Student: The target is a family 2 glycosyl transferase from Rhodoblastus: MRPPMSSMLCAIVKNEAPYLVEWVAWHRMVGFDLIAIYDNDSTDQTPDLLARMRRIGLIDAHIPWPSVAASPQLLAYGDAVRGCPTDWLMFLDADEFLMLKTTRRVNDFIASFPADVACIGVNWRLFGSSGETVFSPRPVMERFSRAASAQSPINRHVKSLFRPRAVAEVHMHAPTLASGRAVLANGAPLEMEPHGLATHVDWSVAQVNHYFCKSLEEYQVKRARGDVHRGADDPAKYDKYTQDLFAHHDLNDEPDDSAAPWLPDLGPICADLRRRLGLTGAAPESNPE
The starting minibinder is: DDDEDRRIFEEFLRLYRSGRWEELQELVEKNGYSTFRYIRAIQAAEDDDDFDDDEIFRRLRRQ

Modelled complex:
């Protein structure tokens, strides 16, 4: 009997080449059995990097995914649900990192839930810029260590680990279920409001670290590119990433050291992977000495 | 039907090898297939320099 393939992580990305090694390395450390990445018409080094990652077995599929309709992300999510070979699936954006606090591995986290659970909603914790104004090649999880407080309503968003075969309809934050029940990471019932907002925030068991802003410099690059879901001729393309949006998301209320225990392992792993991938950029430094 | 699935698989593979991603996505959508599942199988075969289309198709049918 083959070992069960318990979990797949899936992302759709556009122009994320500076961040993908860390994101993939981290989620391999978290223990997803499969990682699949859809490339939505990237114009940077992303397609070549994803191809290299796939060739060395770091990811399991690299899917070119051009925008042929208004919602390429939801279409990719539907495609992943239809083809998912694992019992559990999670969608994370390239700026979102699953942080487990009571378990070390995603499959142990999954196993801690009753058999009738089909969706586990994990609250965001939004990280601000930590006052960083310029890009640094150090890990994202090292550079940004200050986060929004529990009272910030943005942290009510969830990203979900769910059974693809129990899904009635895909959504960005939590699917609707045809069977089973939905819980938060602490086991409490998941009660959803519109737009992916859970009624409660709990970070005691797990959280999704959401590095929306990064440094000011990195935000300005994102702003100059515009909304990745809109074409170059769309008059609203450049409306999404305003200075006001930065200010609303640059929330640095509290220190959050959830990543700190992992950074000594993550740094060397990223450096090794960059060498294996043929990258010439500086490896992230885990310690200054 | 195996014959219909085989014809769709062979068209999928042709579009993939030609880099015709928009047409590939349309084919999947029309037929209710998964692009992820097929590309994963094709890419695994490419790594082993195994372009035996019959073996790829058989593996897809058994998953």

Tutor: All structures and binding effects here are computed, not measured.

Student: Does the binder bind the target better with R37V?

Tutor: No, it is predicted to bind about the same, so the starting design stays the parent. Either side chain at this helix 3 position rests against the target's G83, suggesting that arginine's charge adds little.

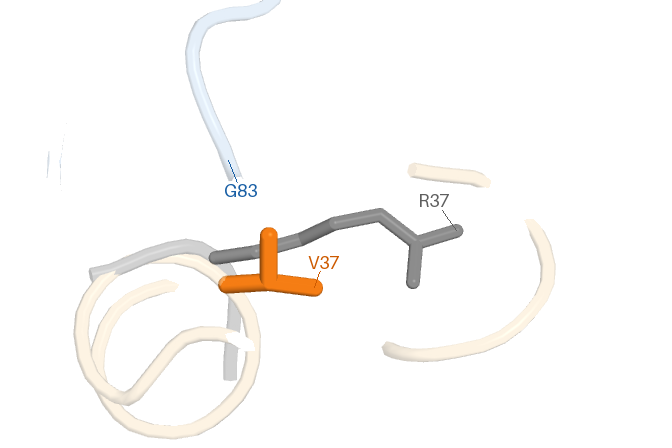
R37V beside the target's G83, with the old side chain gray, the new one orange and target residues blue. Throughout, dashed lines are the polar contacts of just the one model drawn; the description keeps to bonds found in a majority of the models.

Student: Would Q25E with E29K be a step backward?

Tutor: Yes, predicted binding worsens sharply, and both are dropped. In helix 2, Q25 lies against the target's W65 and hydrogen-bonds to the backbone of P66. Glutamate keeps only the W65 contact, and the binder's E22 also loses the target's P66 and V68. Position 29 hardly reaches the target either way. A charge beside W65 may be unwelcome, but neither mutation is isolated.

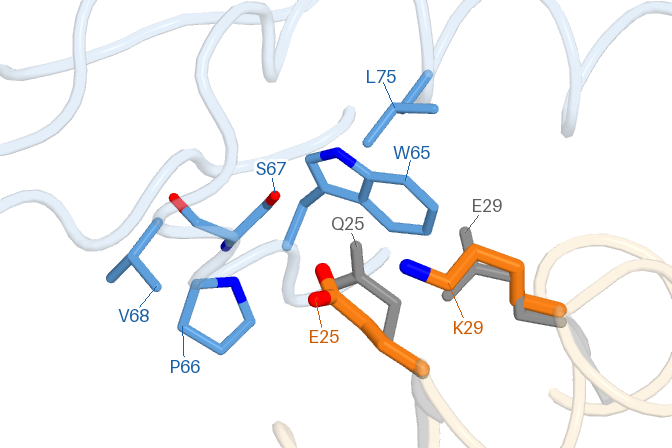
Q25E and E29K, with the target's W65, P66, S67, V68 and L75.

Student: Does T35V make the binder bind better?

Tutor: Yes, predicted binding goes up, making this the new parent. Early in helix 3, threonine touches the target's W65 and bonds through its backbone to D79. Valine keeps both and also packs against D79. Trading a hydroxyl for a methyl probably gives a snugger fit.

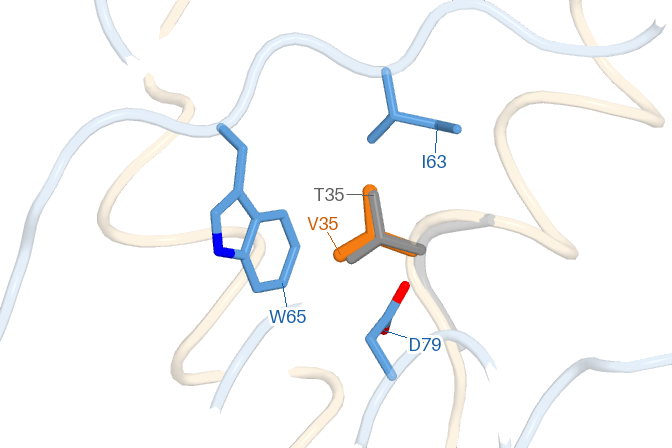
T35V among the target's I63, W65 and D79.

Student: Would you expect Y33L to help the binder engage the target?

Tutor: No, modelled engagement seems unaffected, and the parent stands. This loop residue bonds to the target's R82 through its backbone, which leucine does too.

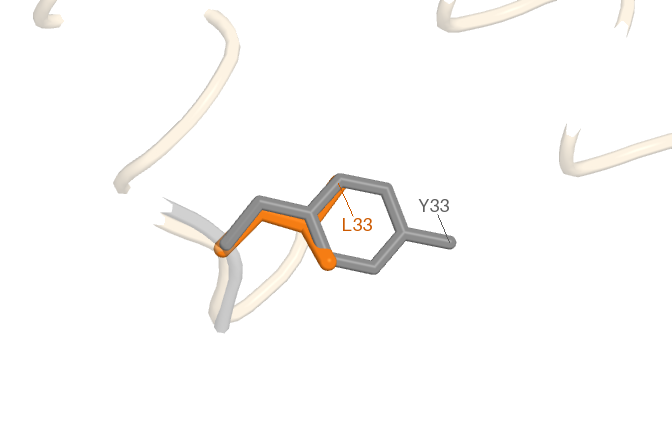
Y33L, with no target residue near enough to draw.

Student: Does the binder do better with Q25V and R37N?

Tutor: No, the prediction is about the same, so neither is kept. V25 still touches the target's W65 but loses V68 and the P66 hydrogen bond, while N37 still meets G83. The binder's S34 also trades its bond to the target's D79 backbone for packing. Neither bond looks indispensable.

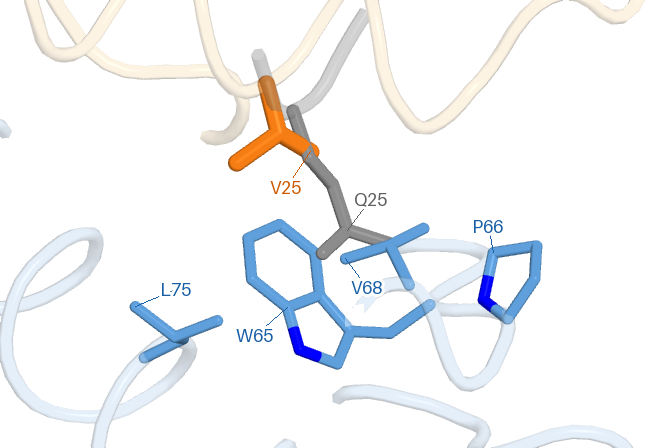
Q25V near the target's W65, P66, V68 and L75.

Student: Would S34H set the binder back?

Tutor: Yes, predicted binding falls steeply, so serine stays. From the loop before helix 3, it bonds to the backbone of the target's D79 and touches R82. Histidine contacts R82 and G83 but loses that bond, and the binder's Q25 and Y33 lose theirs too. The ring is probably too bulky, disturbing its neighbours.

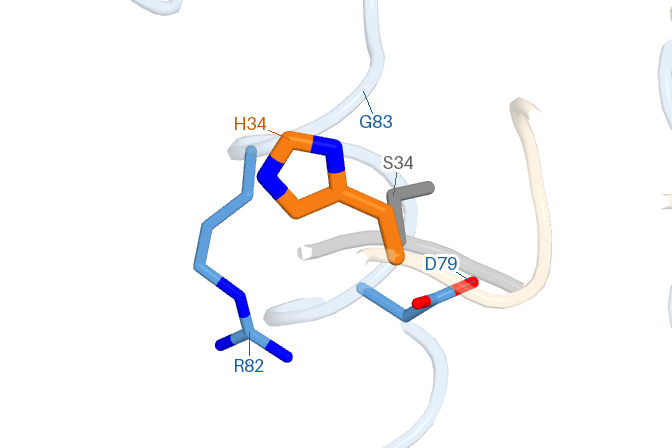
S34H beside the target's D79, R82 and G83.

Student: Do W21Y and F36L together improve binding?

Tutor: Yes, predicted binding rises, and both enter the parent. Tyrosine in helix 2 lies on the target's P64 and P66, as tryptophan does. In helix 3, F36 touches the target's M8, A36, A61, G83 and P85, whereas leucine contacts M8, I63 and A80, keeping the backbone bond to D79. Leucine may fit this nonpolar patch better, but either mutation could be responsible.

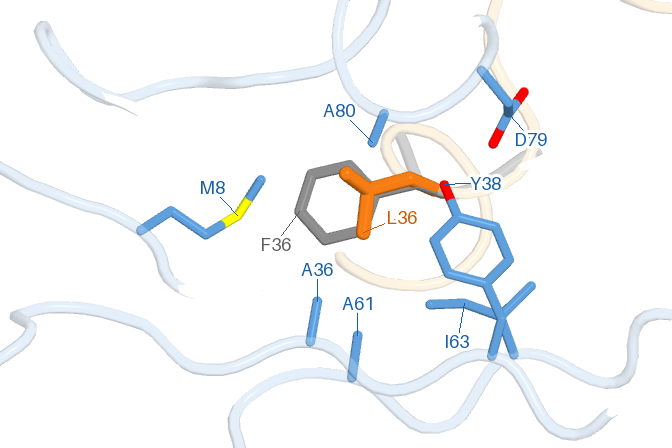
F36L among the target's M8, A36, Y38, A61, I63, D79 and A80.

Student: Would you expect V35Y to help?

Tutor: No, it should hinder engagement, so valine stays. Tyrosine keeps the target's W65, reaches I63 and bonds to the P64 backbone. However, it stops packing against D79, and the binder's S34 loses its bond there. The large ring may unsettle the fit around D79.

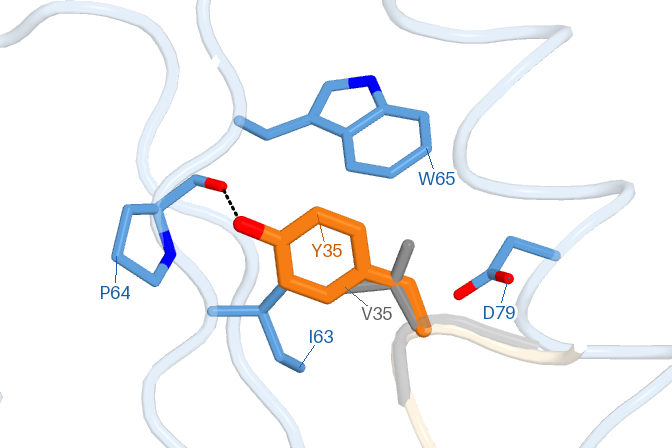
V35Y with the target's I63, P64, W65 and D79.

Student: Does the binder bind better with Q25I and V35N?

Tutor: No, it is predicted to bind about the same, and the parent is unchanged. I25 covers the target's W65, P66 and V68 without glutamine's hydrogen bond. N35 keeps W65 and the backbone bond to D79, but not the D79 packing. The mutations could offset each other, or modest size may matter more than polarity at 35.

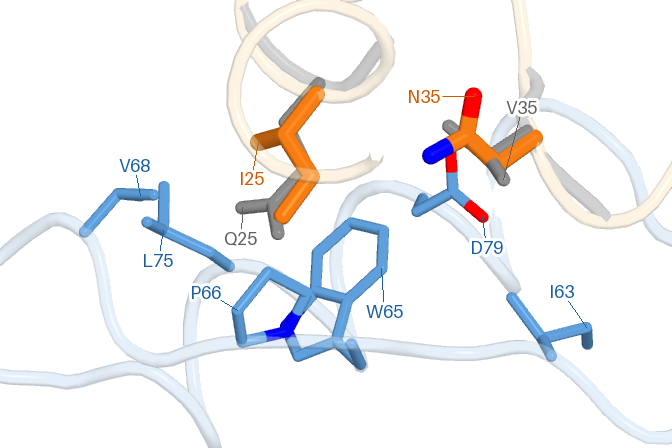
Q25I and V35N with the target's I63, W65, P66, V68, L75 and D79.

Student: Would V35P with L36K be a step backward?

Tutor: Yes, predicted binding is far worse, and both are discarded. The binder can no longer be placed reliably, so the new contacts are unknown. Proline lacks the backbone NH with which valine can bond to the target's D79, and lysine would bring charge to the patch around M8, I63 and A80. Either could be damaging.

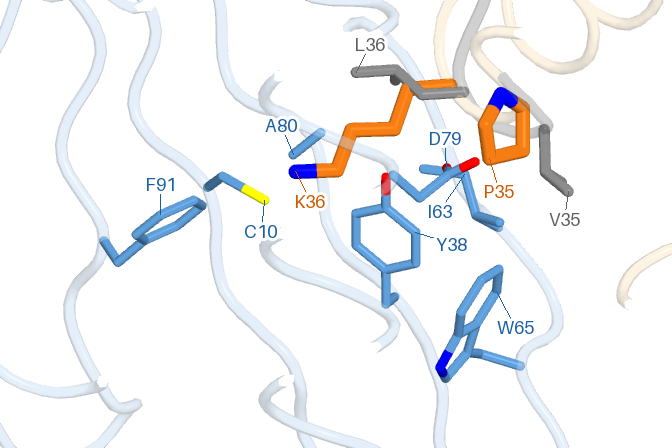
L36K and V35P laid onto the parent's pose, with the target's C10, Y38, I63, W65, D79, A80 and F91.

Student: Do E22A and Q43Y make it bind better?

Tutor: No, predicted binding stays about the same, and neither is carried forward. Alanine in helix 2 only grazes the target's P66 and V68, which glutamate lies against. In helix 3, tyrosine keeps glutamine's contact with the target's R54 and bond to the H62 backbone, and adds A61.

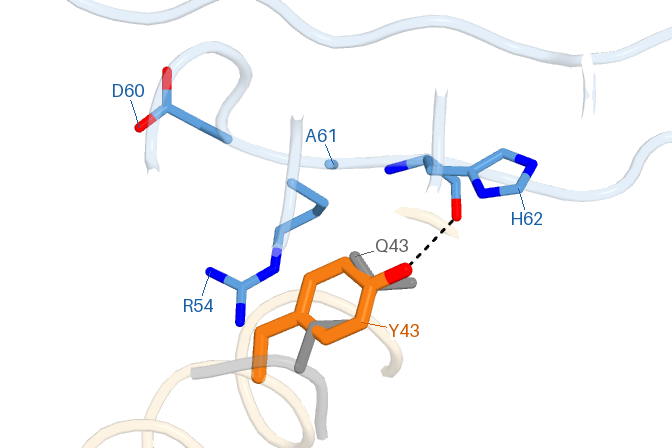
Q43Y near the target's R54, D60, A61 and H62.

Student: Would you expect Y21E with I39V to help engagement?

Tutor: No, they should hinder it, so the parent stands. E21 still touches the target's P64 and P66, and V39 in helix 3 still touches I63, so the contacts don't explain the loss. Prolines generally pair well with aromatic rings, and valine offers less surface than isoleucine, so either could contribute.

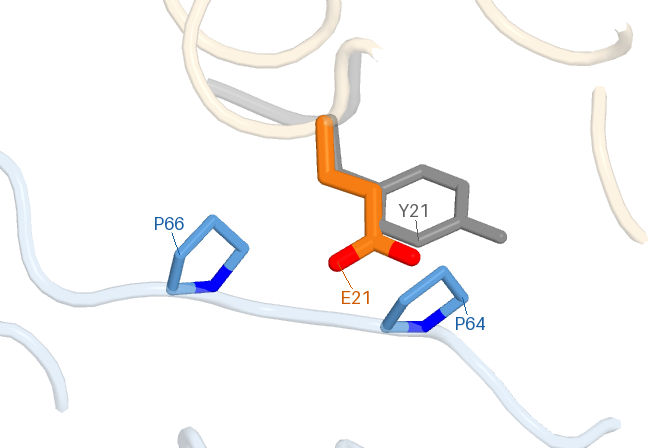
Y21E against the target's P64 and P66.

Student: Is binding better with S34Q and L36F?

Tutor: No, it is predicted to be much worse, and both are dropped. Like histidine, Q34 touches the target's R82 and G83 but loses the D79 bond, while the binder's Y33 lets go of R82. F36 regains the target's A36, G83 and P85 but loses A80. The resemblance to S34H suggests crowding at 34, though phenylalanine may share the blame.

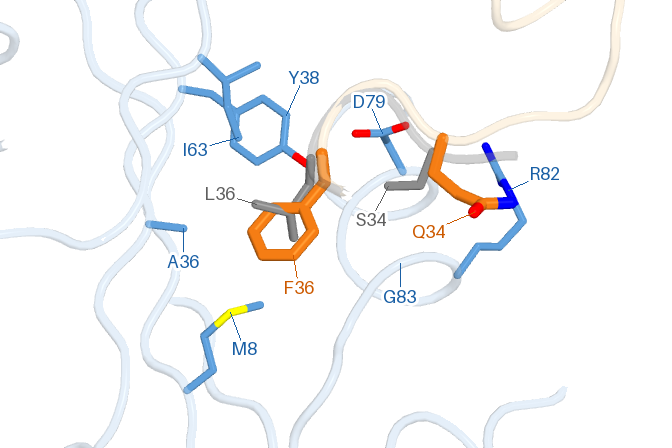
L36F and S34Q with the target's M8, A36, Y38, I63, D79, R82 and G83.

Student: Would Y33L with Q43F be a step backward?

Tutor: No, a predicted step forward, giving a new parent. L33 keeps the backbone bond to the target's R82. F43 gives up glutamine's hydrogen bond but lies against R54, A61 and H62. The binder's S34 gains another bond to D79, and its V35 reaches I63. Y33L alone changes little in an earlier parent, which hints at F43 without isolating it. Since the trial with Y43 shows no gain, a ring alone may not suffice.

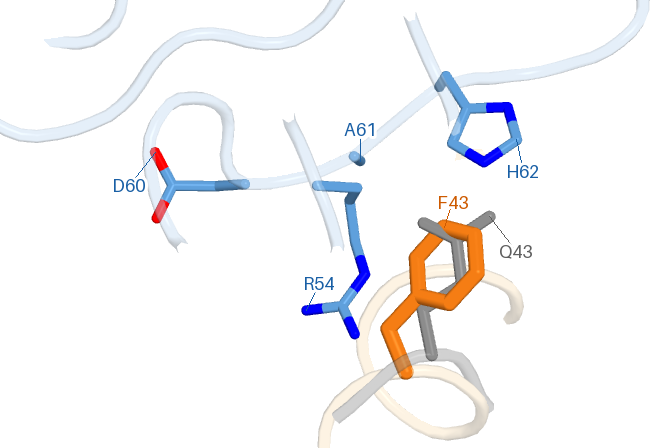
Q43F against the target's R54, D60, A61 and H62.

Student: Does E22A on its own improve binding?

Tutor: No, predicted binding stays about the same, so glutamate remains. Alanine again withdraws almost entirely from the target's P66 and V68, suggesting that those contacts contribute little.

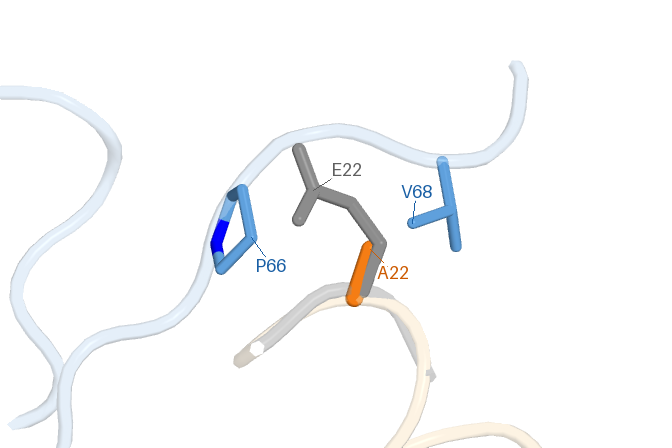
E22A near the target's P66 and V68.

Student: Which design is best overall?

Tutor: The current parent, carrying W21Y, Y33L, T35V, F36L and Q43F. It has a confidently modelled interface and is predicted to bind far better than the start: DDDEDRRIFEEFLRLYRSGRYEELQELVEKNGLSVLRYIRAIFAAEDDDDFDDDEIFRRLRRQ

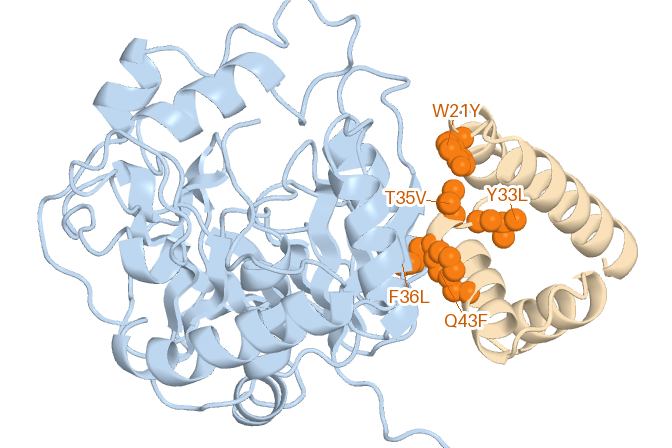
The final complex, with the target pale blue, the binder pale orange and side chains that differ from the start as orange spheres.

Student: What does this target want from a binder?

Tutor: The predictions favor an interface centred on binder positions 34 to 36, all bonded to the target's D79: a small serine at 34, a compact residue such as valine at 35 against W65, and a nonpolar one such as leucine at 36 against M8 and A80.

Around that centre, the favored design has an aromatic at 21 on the target's P64 and P66, an uncharged residue at 25 on W65, isoleucine at 39 on I63, and phenylalanine at 43 on R54, A61 and H62. The binder's D47 forms a salt bridge with R54, though no trial tests it. Positions 22, 33 and 37 appear tolerant.

The predictions argue against bulk at 34 or 35. Judging only from paired mutations, they also caution against proline at 35, lysine at 36 and glutamate at 21 or 25.